# Mutating a nanobody against a Microbacterium ESAT-6-like protein

The binder covered a helical surface of an ESAT-6-like protein from Microbacterium, where leucine and alanine side chains lie among small polar residues, a histidine and a lysine. All structures and binding changes described here came from computational modelling, and none was measured.

Target sequence, possibly one domain of the protein: MGVAVEVDFDQMQTMIDVLLAALSDLHGAGASLSRESQLLLGGWDGEAADAYAGRHASWQTAHGYAADELTSAITSLKRALARYQDAEATILDLVV

Starting nanobody (VHH): EVQLVESGGGLVQAGGSLRLSCVASGIISDDDIMAWYRQPPGNERDWVATIHDDTTVYADSVKGRFTVSRDNAKNTLYLQMNSLEPEDTATYYCWDFNGDIWGQGTLVTVSS

Numbering is sequential along each chain, rather than following an antibody scheme. At the start, the binder's CDR1 and CDR2 loops gathered around target L20, with CDR2 also reaching target D17 and K78. CDR3 lay against target L23, S24 and H27, while framework residues covered the stretch from target A21 to S32. Each step made one mutation in the parent, the best design up to that point.

## 1. H52Y

H52Y, in CDR2, raised predicted affinity. The histidine had rested against target L20 and K78 and formed hydrogen bonds with K78. Tyrosine gave up those bonds but kept both packing contacts and reached target I74. Nearby, binder D53 and D54 gained salt bridges to K78, while binder F97 lost touch with target S24. The larger ring probably covered this nonpolar patch better, with the aspartates taking over the lysine's charged tip. The variant became the parent.

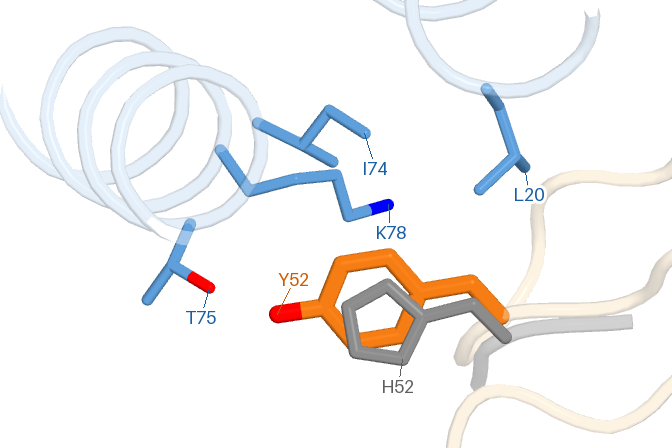
H52Y beside target L20, I74, T75 and K78, with the old side chain gray, the new one orange and target residues blue, as in all close-ups. Only one of the repeated predictions is pictured each time, with dashes for its possible hydrogen bonds; the discussion ignores those that don't recur across predictions.

## 2. T55I

The predicted effect of T55I, also in CDR2, was strongly negative. In the parent, the threonine formed hydrogen bonds to target Q13 and K78, whereas the variant could not be placed reliably on the target. Isoleucine both removes the hydroxyl and adds length, and the extra bulk may have been hard to accommodate. The parent was kept.

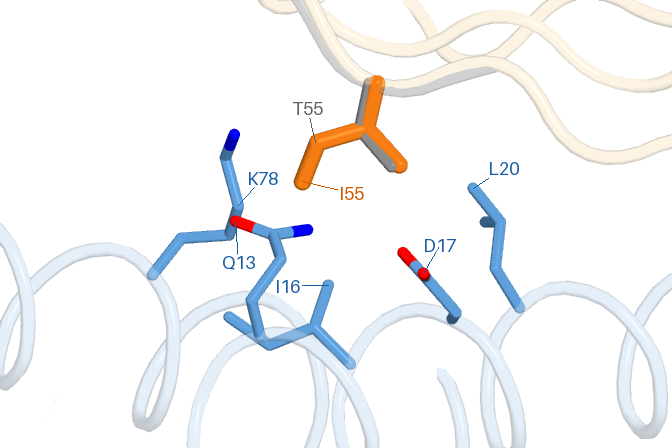
T55I laid onto the parent's pose, near target Q13, D17, L20 and K78.

## 3. F97L

With F97L in CDR3, computed binding went down. Phenylalanine had touched target L23 and H27, but leucine reached only H27. Binder Y37 and W102 also lost their packing with H27, although binder D53 gained some with K78. Leucine apparently gave up surface coverage without offering any polar bond in return, and it was not adopted.

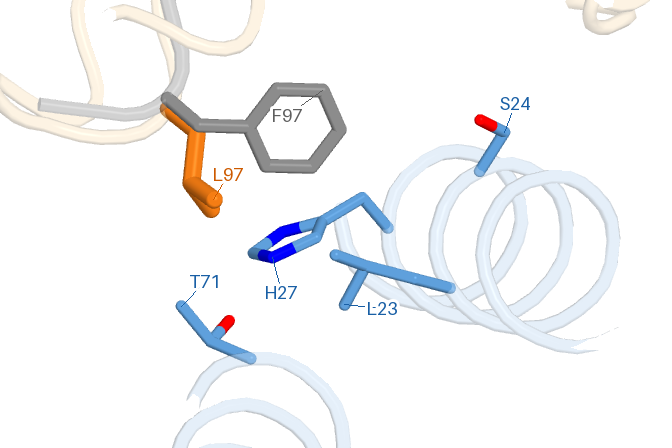
F97L with target L23, S24, H27 and T71.

## 4. Y52P

Y52P brought a large predicted loss and was discarded. The CDR2 tyrosine had spanned target L20, I74 and K78, and without it the model found no convincing binding arrangement. Proline is too short to cover that patch, and its constrained backbone may also have distorted the loop that carries binder D53 and D54.

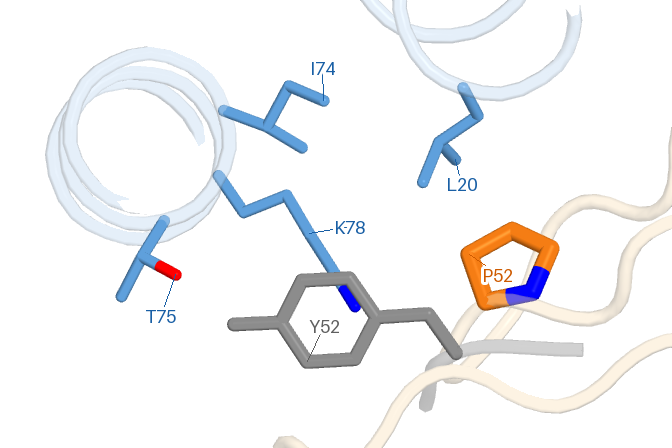
Y52P with target L20, I74, T75 and K78.

## 5. T55W

T55W was predicted to be severely damaging. It replaced the small CDR2 residue bonded to target Q13 and K78 with the largest side chain available, and no dependable complex emerged. Together with the isoleucine result, this suggested little room at position 55. Threonine stayed.

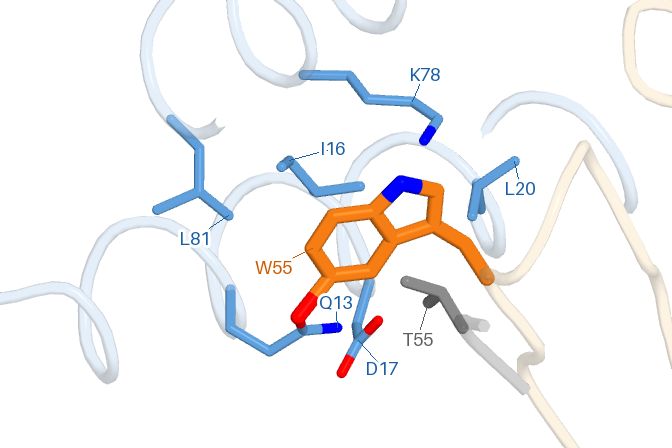
T55W among target Q13, I16, D17, L20, K78 and L81.

## 6. T50Q

Computed binding fell sharply with T50Q in CDR2. The threonine had lain against target L20 and formed a hydrogen bond to target S24. Glutamine can also form such bonds, but its polar group sits farther from the backbone, which probably did not suit so close an approach to the helix. The variant's placement was uncertain, and it was dropped.

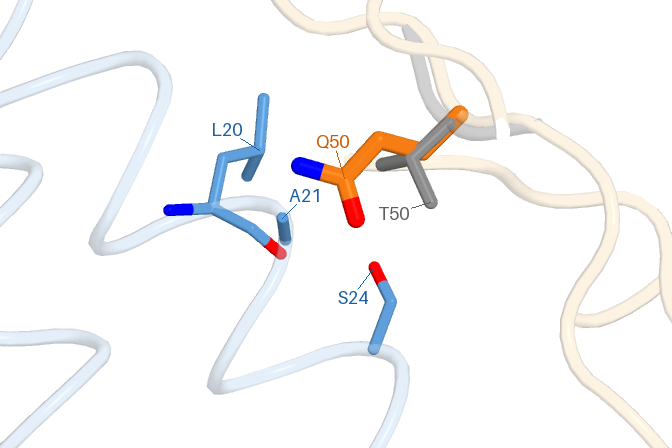
T50Q laid onto the parent's pose, beside target L20, A21 and S24.

## 7. T50S

T50S also gave a large predicted loss, leaving the parent unchanged. Serine retains a hydroxyl that could in principle bond to target S24, yet the model produced no trustworthy complex. The hydroxyl alone therefore seemed insufficient. Threonine's methyl group may have filled space near target L20 or held the hydroxyl in a useful orientation.

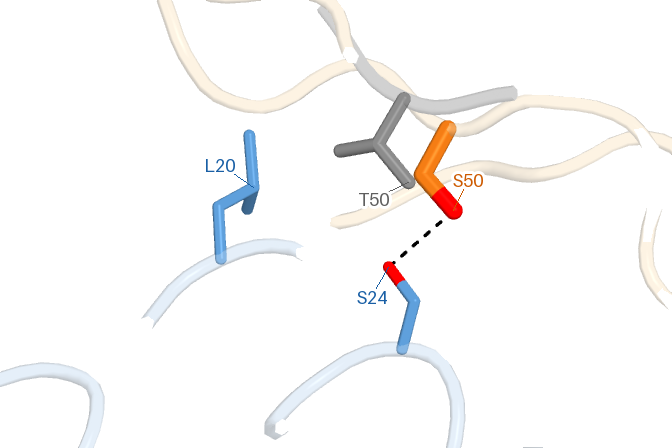
T50S with target L20 and S24.

## 8. F97Y

Predicted affinity was much lower with F97Y, which was set aside. The mutation added only a hydroxyl to the CDR3 ring lying against target L23 and H27, but the binder no longer had a well-defined position. The longer, rigid side chain may have been crowded, although no reliable contacts were available to confirm this.

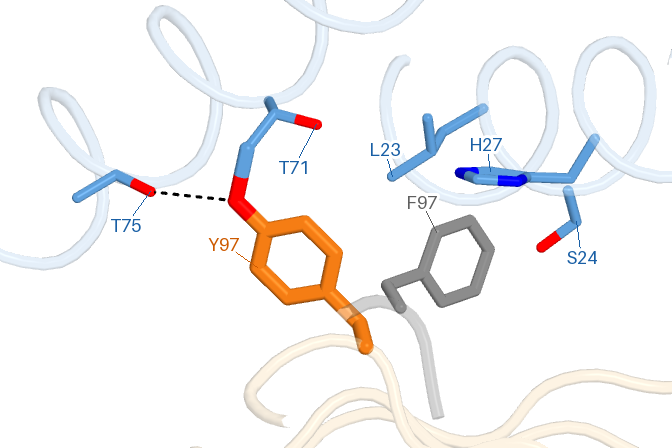
F97Y with target L23, S24, H27, T71 and T75.

## 9. I33L

In CDR1, I33L had a strongly negative predicted effect. Isoleucine had touched target L20, and the leucine variant yielded no credible docking arrangement. Because the two residues match in size and greasiness, shape was the likelier cause: isoleucine branches next to the backbone, and leucine one carbon farther out. I33 was retained.

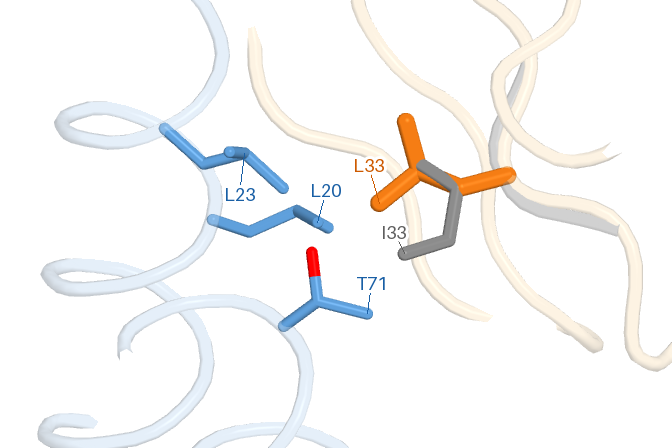
I33L laid onto the parent's pose, near target L20, L23 and T71.

## 10. D100K

D100K, in CDR3, was predicted to be advantageous. The aspartate had made no stable contact with the target, whereas lysine formed a salt bridge with target D68. Reversing the charge plausibly turned a mild repulsion into an attraction. CDR2 adjusted too: binder Y52, D53 and T55 gained packing with target T75, K78 and L20, respectively, while binder T50 lost contact with L20 and T55 lost its bond to K78. The mutation was carried forward alongside H52Y.

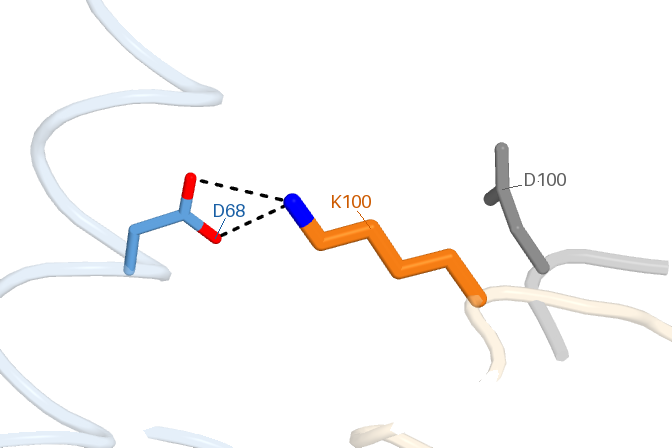
D100K and target D68.

## 11. F97N

F97N produced a predicted gain. In place of the ring's packing against target L23 and H27, asparagine formed hydrogen bonds to target H27 and T71. Binder I33 picked up the contact with L23 and binder W102 reached target A31, although binder V57 lost touch with L20. A compact amide, able to donate and accept hydrogen bonds, seemed to suit the two polar partners in a way that leucine and tyrosine, tried in an earlier parent, had not. This variant became the new parent.

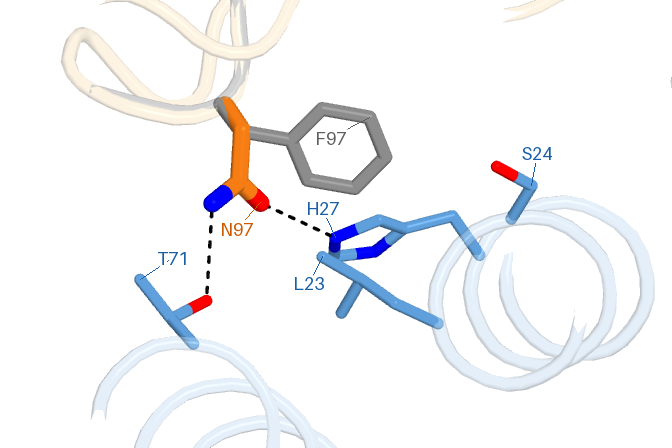
F97N with target L23, S24, H27 and T71.

## 12. D54S

D54S, in CDR2, was predicted to be tolerated, with essentially no change in binding. The aspartate's salt bridge to target K78 gave way to a glancing contact from serine. Binder D53 also paired with that lysine, which may have made this bridge dispensable. With nothing gained, the parent was kept.

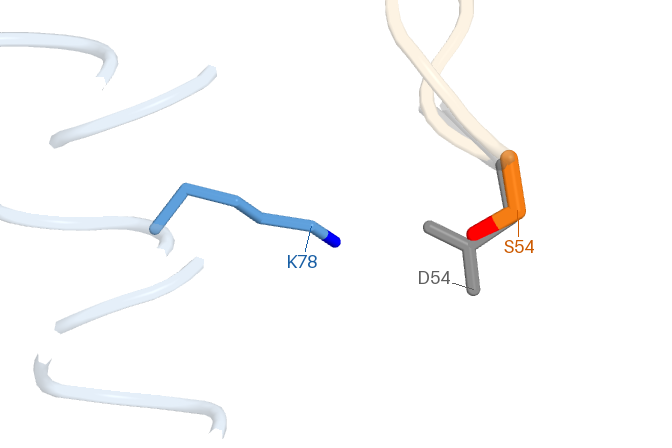
D54S and target K78.

## 13. W95E

A large predicted loss followed W95E, at the base of CDR3. Tryptophan had rested against target H27, and the glutamate variant could not be positioned with confidence. Swapping a broad, mostly nonpolar ring for a charge that is costly to shield from water was a plausible cause. The mutation was rejected.

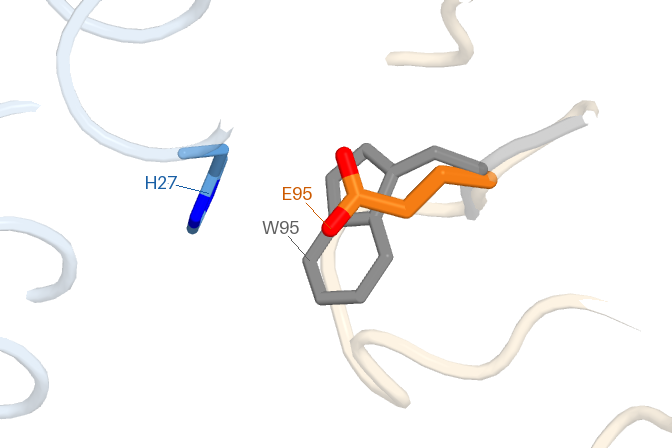
W95E laid onto the parent's pose, next to target H27.

## 14. W95L

Computed binding stayed about level with W95L. Leucine preserved the contact that tryptophan had made with target H27. Set beside the glutamate result, this suggested that position 95 needed nonpolar bulk but not necessarily an aromatic ring. The parent kept its tryptophan.

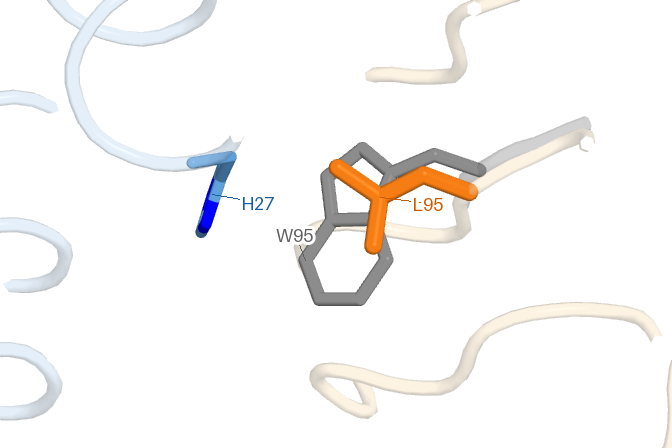
W95L and target H27.

## 15. T50K

T50K was predicted to be highly damaging and went no further. In this parent, the threonine's remaining contact was its hydrogen bond to target S24, and substituting lysine left the complex poorly defined. A long, charged side chain probably could not fit where the short threonine met the helix.

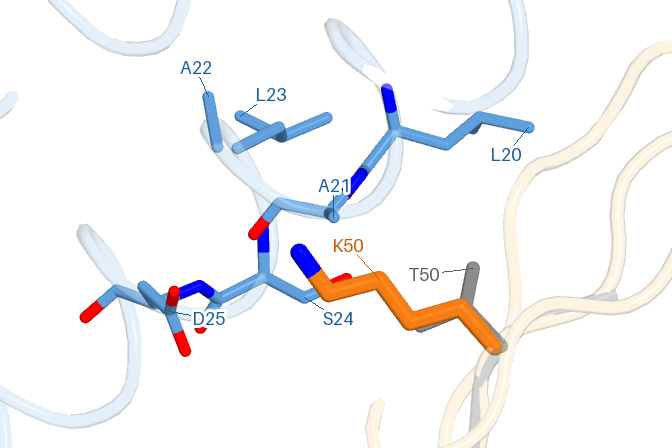
T50K laid onto the parent's pose, beside target residues L20 through D25.

## 16. D53S

The predicted effect of D53S, in CDR2, was neutral. Aspartate had both leaned against target K78 and formed a salt bridge with it, while serine only grazed it. This mirrored D54S and suggested that either aspartate could be spared while the other remained. Removing both was not tested, and the parent kept the pair.

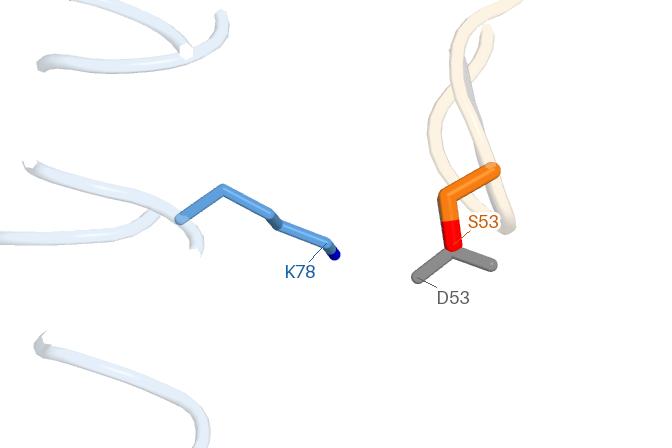
D53S and target K78.

## 17. T55V

Predicted affinity hardly changed with T55V, which was not carried forward. Valine maintained the threonine's contact with target L20 but lost the hydrogen bond to target Q13. Since valine closely matches threonine in shape, size appeared to matter more here than the hydroxyl. The comparison with isoleucine and tryptophan was imperfect, because those were tried in a parent whose T55 also bonded to target K78.

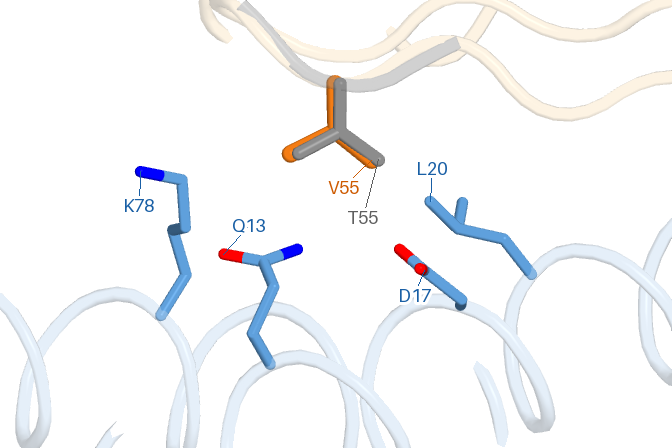
T55V with target Q13, D17, L20 and K78.

## 18. T50Y

Computed binding dropped steeply with T50Y, and the binder shifted on the target. Instead of bonding to target S24, the new residue lay against target L23, H27 and T71 and formed a hydrogen bond to H27. Binder I33 moved from target L20 and L23 to T71 and I74, binder Y37 lost its bond to the S24 backbone, and binder D31 gained a salt bridge with target R79. The ring probably did not fit the original arrangement, and the new contacts apparently failed to compensate. The parent was kept.

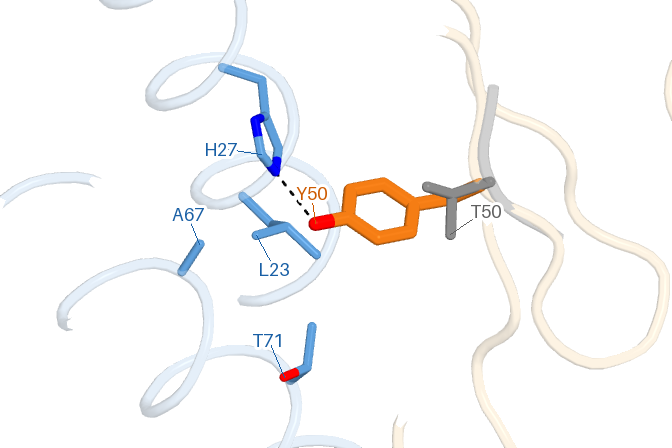
T50Y with the parent laid onto the new pose, near target L23, H27, A67 and T71.

## The final design

The best design was the one from step 11, combining H52Y, D100K and F97N. Its predicted affinity was far higher than that of the starting nanobody, and its modelled interface was moderately confident.

Final sequence: EVQLVESGGGLVQAGGSLRLSCVASGIISDDDIMAWYRQPPGNERDWVATIYDDTTVYADSVKGRFTVSRDNAKNTLYLQMNSLEPEDTATYYCWDNNGKIWGQGTLVTVSS

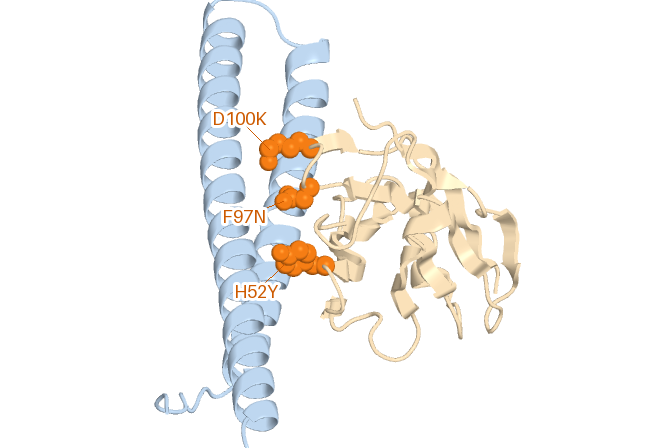
The whole final complex, with the target pale blue, the binder pale orange and the side chains that differ from the start as orange spheres.

## What the target wants from a binder

The predictions favored an aromatic ring at binder position 52, specifically tyrosine, across target L20, I74 and K78. In CDR3, they favored a small amide at 97 for target H27 and T71, a positive charge at 100 for target D68, and a bulky nonpolar residue at 95 against H27. They also favored keeping binder T50 at target S24, where all four replacements were strongly damaging, and binder I33 against target L20 and L23.

Position 55 accepted a small branched residue, threonine or valine, and either aspartate facing target K78 could individually become serine. Framework residues Y37, E44, R45, W47 and W102 supplied the contacts from target A21 to S32 but were never varied. The predictions argued against extra bulk at 50 or 55, serine at 50, proline at 52, glutamate at 95, leucine or tyrosine at 97, and leucine at 33.